The binder covers a mostly helical surface of an insect glutathione transferase. Aromatic and methionine side chains form a greasy patch there, bordered by charged residues and loops with exposed backbone.

Target: MAGILFSPDWICCSAEPNMPIDFYYIPGSAPCRAVLLAAKAVGVELNLKLTDLMAGEHLKPEFIKLNPQHCVPTIDDNGFALWESRAICTYLANQYGGNESLYPKDPKKRAVVDSRLYFDQGTLYQRFAEYYYPVMFGGAPFDEAKLKKLEEAYEYLDKFLDGQDWAAGSEMTLADISLASSVSTAEVVGFDLSKYANVTSWLKKCKSTLPGYGDVNQPGVEMFKEMFDKLTKK

Starting minibinder: SPSRERLRRMLQSVQYFIEFLRERGEGDVEELIQMLREFMNELRNFLRSTDDDDDDDDDEIEAAAEKVYRRIANLFMSR

Here is the predicted structure of the unmutated complex.
Amino acid sequence: MAGILFSPDWICCSAEPNMPIDFYYIPGSAPCRAVLLAAKAVGVELNLKLTDLMAGEHLKPEFIKLNPQHCVPTIDDNGFALWESRAICTYLANQYGGNESLYPKDPKKRAVVDSRLYFDQGTLYQRFAEYYYPVMFGGAPFDEAKLKKLEEAYEYLDKFLDGQDWAAGSEMTLADISLASSVSTAEVVGFDLSKYANVTSWLKKCKSTLPGYGDVNQPGVEMFKEMFDKLTKK
Amino acid sequence: SPSRERLRRMLQSVQYFIEFLRERGEGDVEELIQMLREFMNELRNFLRSTDDDDDDDDDEIEAAAEKVYRRIANLFMSR
Repeated sequence: MAGILFSPDWICCSAEPNMPIDFYYIPGSAPCRAVLLAAKAVGVELNLKLTDLMAGEHLKPEFIKLNPQHCVPTIDDNGFALWESRAICTYLANQYGGNESLYPKDPKKRAVVDSRLYFDQGTLYQRFAEYYYPVMFGGAPFDEAKLKKLEEAYEYLDKFLDGQDWAAGSEMTLADISLASSVSTAEVVGFDLSKYANVTSWLKKCKSTLPGYGDVNQPGVEMFKEMFDKLTKK
Repeated sequence: SPSRERLRRMLQSVQYFIEFLRERGEGDVEELIQMLREFMNELRNFLRSTDDDDDDDDDEIEAAAEKVYRRIANLFMSR
């Protein structure tokens, strides 16, 4: 009886539960929610590490050693440190498998996904932050020129979606995950999406289709709205 | 002065952020709240140590405001 507890044929050692990936984050942040969505889509567990950023009034030296840019999101995957939310998303898809269409191996399809990830980071999300964050945290009024730049970014996204089902092509990818975190944040703070019919339709589809949207994205979006409302009521 | 008024608005915003974190924050947010209190103390000390009508102080006030803003924004302008 004792000698047949495990059969060699079914012991596939690489499938053992690993320690969760350490995830350094700030609640409600759109790039952090993109990583949470990507983790849901690939089926990996994250160990949330908000309290490990600070020691009293200063960032912990251990966090700065881990990530010299000391930004969030940051992961530590059992000794492998990585930051940049969109790089974390592609790392999770490459390393932990899952839906192959999420990050296609075909070089041209992958290049378009990557292009949309860079667009989100450098244009869409960046211009959202440049318009809203000075008002929320910096004592500044809303700036018309910055609003125009943000609207221009949404015109580009609307054009990317014209005549295609998803941001990078015919299938849902990491591009949609990243962009949905950004667009859902703009929506709840009152940025007018009604001028962008393709973006509006696409976001509705994301809400019903992206794995974990209701579980990990929507609560953070609602938290961001509450924060925005509290910080901007003057 | 406009710079002093910006600093007052930032103090109010940081206070509202602390209140938000106490009411709604996930996990243990006490260390973040302590950091924000230090930012408030820094801004208050600038208001106390500067003259209302001294234009030379505006550059120092704007520098202090920008430093605190960048520290807070870097937490949320994540990459």

The binder's first and third helices share that patch, around target Phe137 and Met227. Its second helix lies against target Met54, and its tail reaches target Glu84. All structures and binding changes here are computed, with nothing measured at the bench.

## Mutant 1: positions 13 and 28

Binder Ser13 grazes target Met136 and Leu231, and binder Asp28 grazes target Thr51. Swap in Ser13 to Gln and Asp28 to Asn, and the design ends up a stronger predicted binder, becoming the incumbent.

Gln13 hydrogen-bonds to the backbone of target Val135, Met136, Gly139 and Leu231, while Asn28 packs against Thr51. Binder Arg9 moves its hydrogen bonding from target Gly139 to Leu231 and Lys233. Glutamine's longer reach plausibly helps, though neither replacement is tested alone.

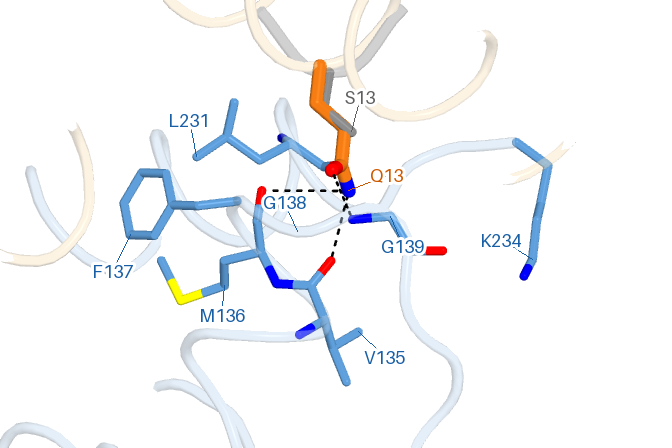
Ser13 to Gln near target Val135, Met136, Gly139 and Leu231, with the old side chain gray, the new one orange and the target blue. Dashes in these pictures mark polar contacts in a single prediction; the text follows the consensus of the predictions, so the two can differ.

## Mutant 2: positions 16, 19 and 20

Binder Tyr16 rests on target Lys230 and Lys233, Glu19 pairs with Lys230, and Phe20 covers Met223, Glu226 and Met227. Consider Tyr16 to Trp, Glu19 to Met and Phe20 to Tyr, which together greatly worsen predicted binding.

Met19 has no steady partner, Trp16 moves toward target Lys234, and Tyr20 leaves Met223. Losing the salt bridge and several hydrogen bonds from binder Arg9 and Gln13 may explain the drop.

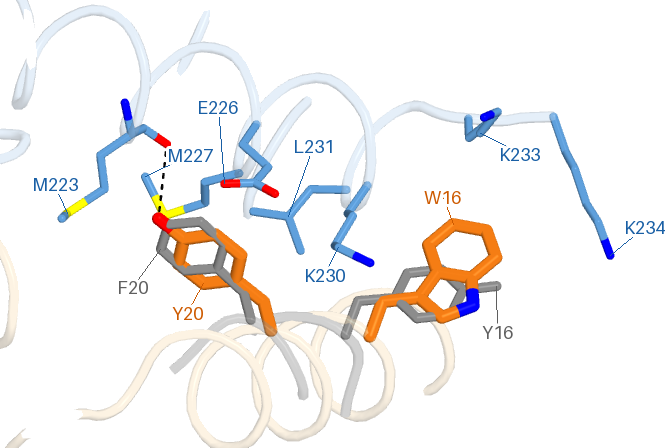
Phe20 to Tyr and Tyr16 to Trp, beside target Met227, Lys230 and Leu231.

## Mutant 3: positions 6, 9 and 31

Binder Arg6 hydrogen-bonds to the backbone of target Gly138, and Arg9 to that of Leu231 and Lys233; Glu31 lies on Met54 and Ala55. In the complex, Arg6 to Lys, Arg9 to Gly and Glu31 to Tyr sharply reduce predicted affinity.

No reliable pose emerges. Removing both guanidinium groups, well suited to binding backbone carbonyls, could unmoor the first helix.

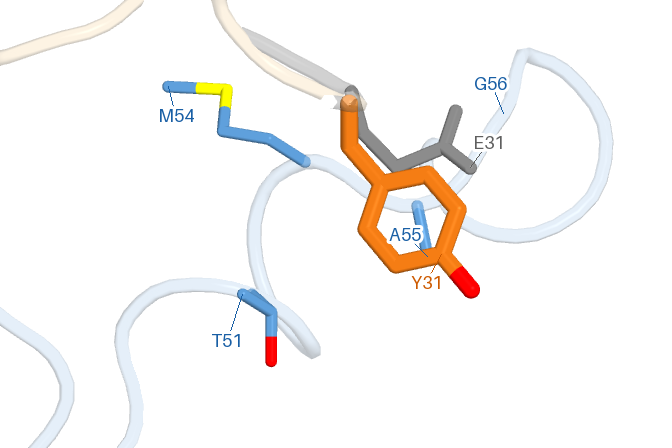
Glu31 to Tyr, overlaid on the earlier pose near target Met54 and Ala55.

## Mutant 4: positions 10, 24 and 31

Binder Met10 touches target Gly138, Arg24 forms a salt bridge with Glu226, and Glu31 sits on Met54 and Ala55. Should the binder carry Met10 to Leu, Arg24 to Tyr and Glu31 to Phe, its affinity is expected to fall steeply.

The pose shifts. Leu10 keeps its contact and Phe31 meets target Ala55 and Gly56, but Tyr24 offers Glu226 a hydrogen bond without the complementary charge, a possible cost.

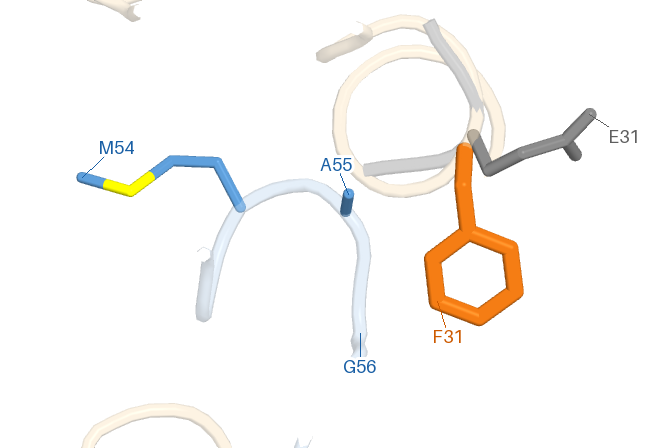
Glu31 to Phe near target Ala55 and Gly56, with the old binder overlaid on the new pose.

## Mutant 5: positions 20, 72 and 75

Binder Phe20 covers target Met223, Glu226 and Met227, Ile72 packs against Phe137, and Leu75 brushes Ile26 and Val72. The variant with Phe20 to Tyr, Ile72 to Leu and Leu75 to Phe shows much reduced predicted binding.

Tyr20 hydrogen-bonds to target Met223's backbone, but Leu72 only skims Phe137, Phe75 hardly reaches Leu53, and binder Glu19 loses its salt bridge. Looser hydrophobic packing may contribute.

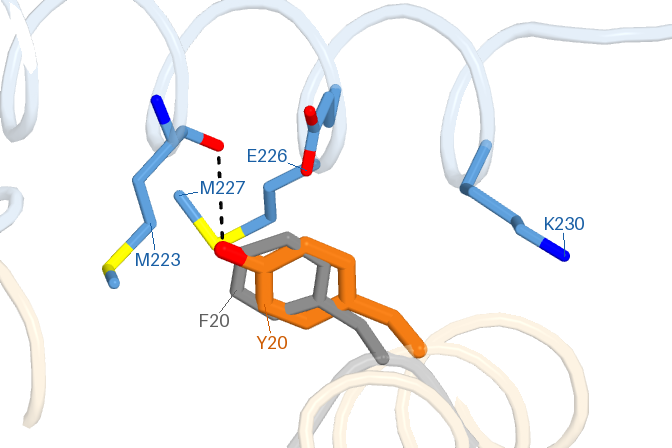
Phe20 to Tyr among target Met223, Glu226, Met227 and Lys230.

## Mutant 6: positions 31, 32 and 79

Binder Glu31 contacts target Met54 and Ala55, Leu32 has no steady partner, and Arg79 touches Cys71 and pairs with Glu84. Swap in Glu31 to Phe, Leu32 to Tyr and Arg79 to Ala, and predicted binding ends up much like the incumbent's. The incumbent stays.

In a shifted pose, Phe31 finds target Leu59, Lys60, Phe63 and His70, and Tyr32 finds Ile26 and Val72. Ala79 hydrogen-bonds to target Ser85 and Arg86 through its backbone. These gains may offset the lost salt bridge.

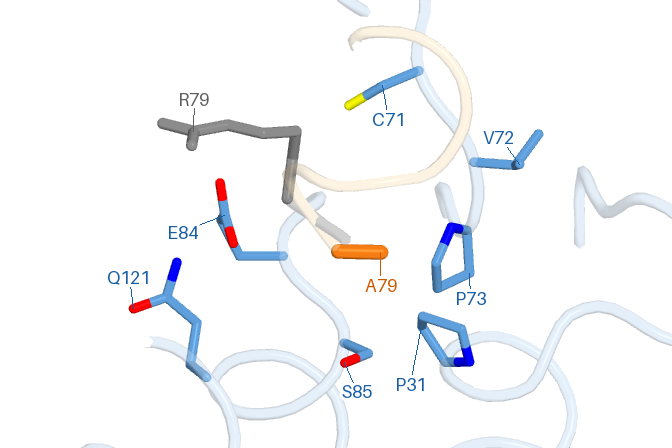
Arg79 to Ala near target Pro31, Pro73, Glu84 and Ser85.

## Mutant 7: positions 24, 32 and 76

Binder Arg24 pairs with target Glu226, Leu32 lacks a regular contact, and Phe76 nestles among Ile26, Tyr133, Phe137 and Met227. Consider Arg24 to Gln, Leu32 to Gln and Phe76 to Glu, which severely weaken modelled binding.

The binder has no convincing placement. A carboxylate in that hydrophobic pocket is an obvious suspect, although the Glu226 partner also loses its charge.

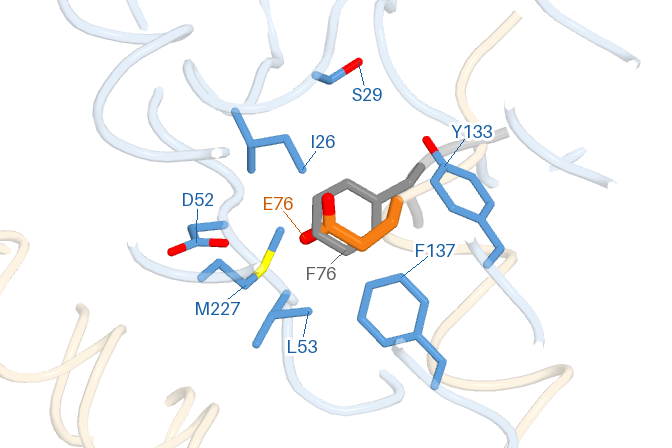
Phe76 to Glu amid target Ile26, Tyr133, Phe137 and Met227.

## Mutant 8: positions 75, 76 and 79

Binder Leu75 brushes target Ile26 and Val72, Phe76 fills the pocket by Tyr133, and Arg79 pairs with Glu84. Together, Leu75 to Glu, Phe76 to Met and Arg79 to Gly are predicted to reduce affinity.

Glu75 hydrogen-bonds to target His58, and Gly79 makes only backbone bonds. Met76 retains target Phe137 and gains Met54 but leaves Ile26, Tyr133 and Met227, suggesting that it fills the pocket less well than a ring.

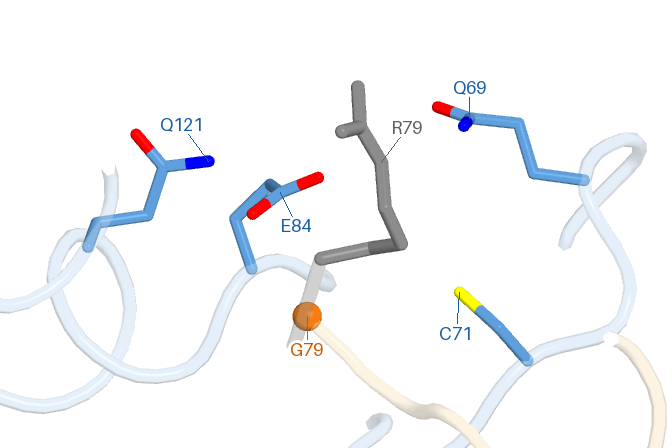
Arg79 to Gly beside target Cys71 and Glu84.

## Mutant 9: positions 20 and 32

Binder Phe20 lies across target Met223, Glu226 and Met227, while Leu32 makes no lasting contact. Should the binder carry Phe20 to Tyr and Leu32 to Trp, its computed affinity will fall a long way.

Trp32 gains target Ile26 and Met54, and Tyr20 again bonds to Met223's backbone, yet binder Arg9, Arg24 and Glu31 lose contacts. Every Tyr20 mutant fares badly, hinting that the hydroxyl disturbs the helix's seating.

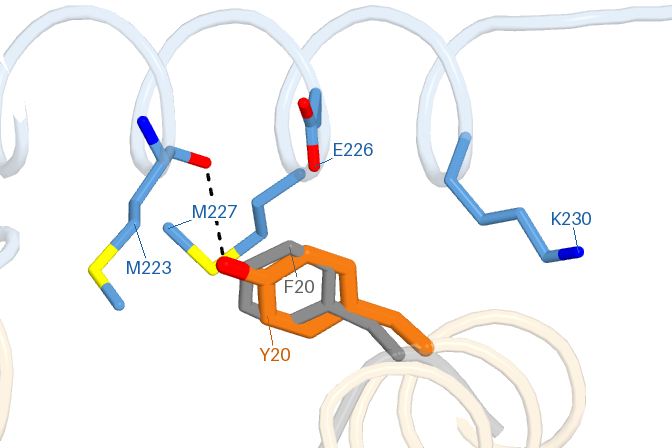
Phe20 to Tyr against target Met223, Glu226 and Met227.

## Mutant 10: positions 6 and 28

Binder Arg6 engages target Gly138 and Gly139, and Asn28 rests on Thr51. The variant with Arg6 to Leu and Asn28 to Thr shows greatly reduced predicted binding.

Its placement is uncertain. Leucine's side chain cannot hydrogen-bond to the target loop, which may matter, though Thr28 could share the blame.

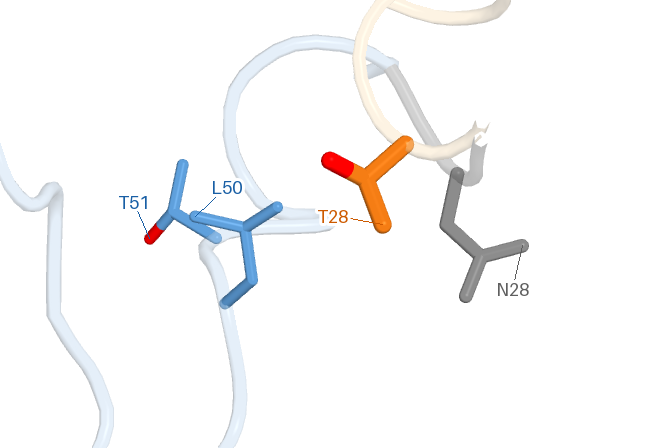
Asn28 to Thr next to target Leu50 and Thr51.

## Mutant 11: positions 6 and 20

Binder Arg6 bonds to target Gly138, and Phe20 covers Met223, Glu226 and Met227. Swap in Arg6 to Ser and Phe20 to His, and the design ends up a far weaker predicted binder.

No dependable pose results. Serine is probably too short to reach the loop, and histidine is a polar substitute against methionines.

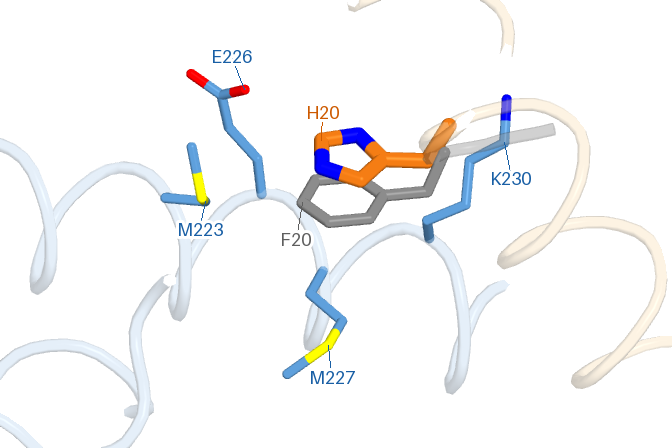
Phe20 to His, overlaid on the earlier pose by target Met223 and Met227.

## Mutant 12: positions 10, 24 and 69

Binder Met10 touches target Gly138, Arg24 pairs with Glu226, and Tyr69 spans Tyr133, Pro134, Phe137 and Gly138. Consider Met10 to Glu, Arg24 to Asn and Tyr69 to Lys, which make predicted binding much worse.

The complex is left poorly defined, perhaps because charges replace hydrophobic packing while a salt bridge disappears.

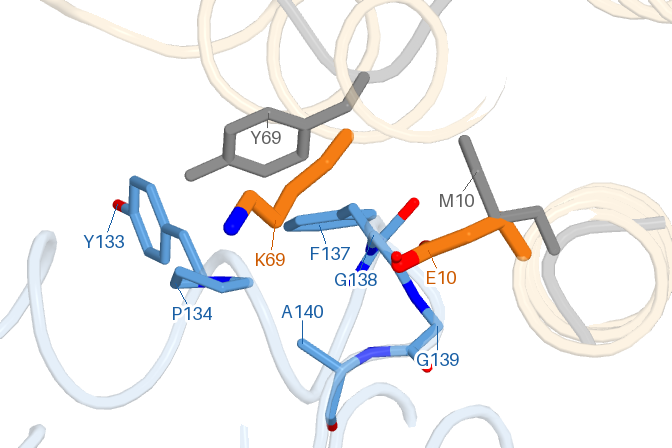
Tyr69 to Lys and Met10 to Glu, overlaid on the earlier pose near target Tyr133, Phe137 and Gly138.

## Mutant 13: positions 6 and 23

Binder Arg6 holds the backbone of target Gly138, and Glu23 pairs with Lys230. In the complex, Arg6 to Tyr with Glu23 to Ser strongly reduces predicted affinity.

There is no trustworthy pose, as with every Arg6 replacement. That points to the arginine, though it never changes alone and here a salt bridge goes too.

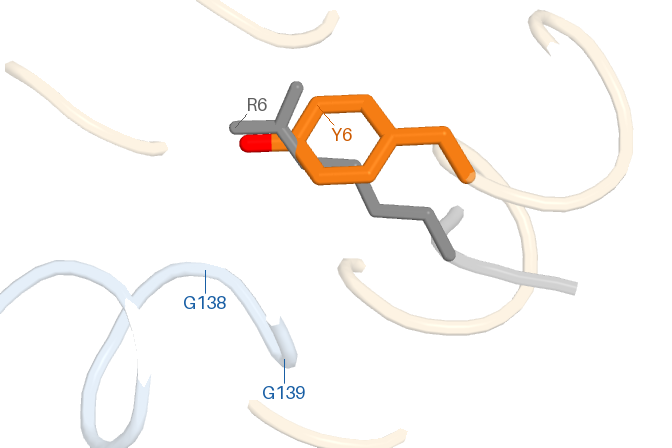
Arg6 to Tyr beside target Gly138 and Gly139.

## Mutant 14: positions 22, 31 and 74

Binder Arg22 and Asn74 have no steady target partners, while Glu31 lies on target Met54 and Ala55. Should the binder carry Arg22 to Gln, Glu31 to Gly and Asn74 to Arg, its predicted affinity will rise. This becomes the incumbent.

Gly31's backbone hydrogen-bonds to target Asp52, Arg74 grazes Gln69 and His70, and Gln22 remains unengaged. Binder Glu26 also gains target Met223. Shedding a side chain and its charge may let the second helix approach Asp52, but glycine's share is not isolated.

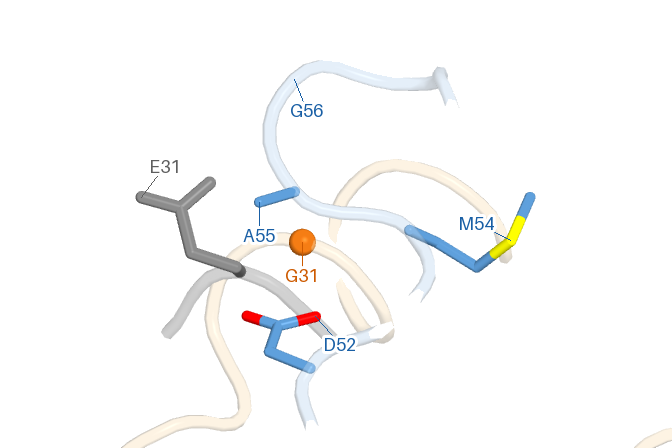
Glu31 to Gly near target Asp52, Met54 and Ala55.

## Mutant 15: positions 35 and 75

Binder Met35 packs against target Met54, and Leu75 brushes Ile26 and Val72. The variant with Met35 to Val and Leu75 to Met shows reduced predicted binding.

Val35 touches target Met54 and Ala55, while Met75 makes only glancing contacts. Binder Glu26 and Glu38 slip off target Met223 and Glu57. These small changes do not clearly explain the result.

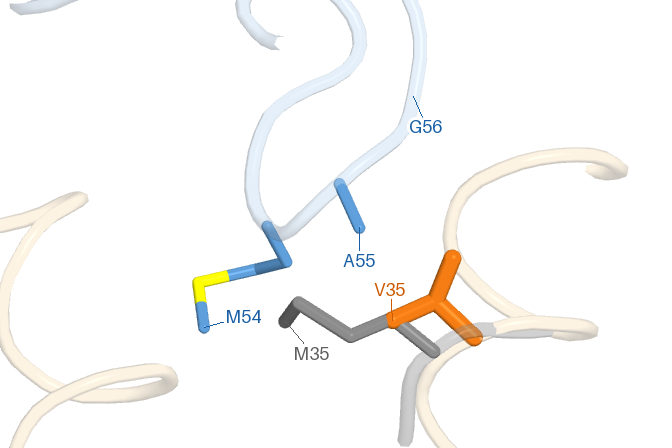
Met35 to Val near target Met54 and Ala55.

## What the target wants

The best design is mutant 14, predicted to bind far better than the start. It carries Gln13, Gln22, Asn28, Gly31 and Arg74.

Final sequence: SPSRERLRRMLQQVQYFIEFLQERGEGNVEGLIQMLREFMNELRNFLRSTDDDDDDDDDEIEAAAEKVYRRIARLFMSR

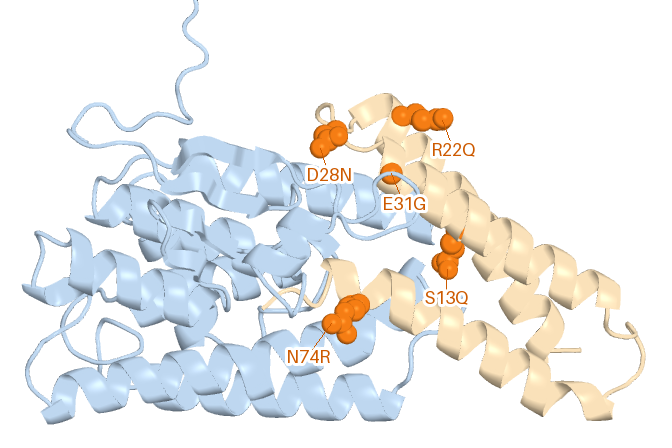
The final complex, with the target pale blue, the binder pale orange and side chains differing from the start as orange spheres.

The predictions favor a hydrophobic center, with binder Phe17, Phe20, Tyr69, Ile72 and Phe76 covering target Tyr133, Phe137, Met223 and Met227. Around it, they favor long hydrogen-bond donors, binder Arg6, Arg9 and Gln13, reaching the target backbone near Gly138 and Leu231. Complementary charges line the rim: binder Glu19 and Glu23 against target Lys230, and binder Arg24 against target Glu226. Glycine appears to suit binder position 31, while the tail's Arg79 seems negotiable when other contacts compensate.

They disfavor replacing binder Arg6 or Arg24, adding polarity at position 20, and putting charge at 69 or 76. Since every mutant combines replacements, each preference remains an inference.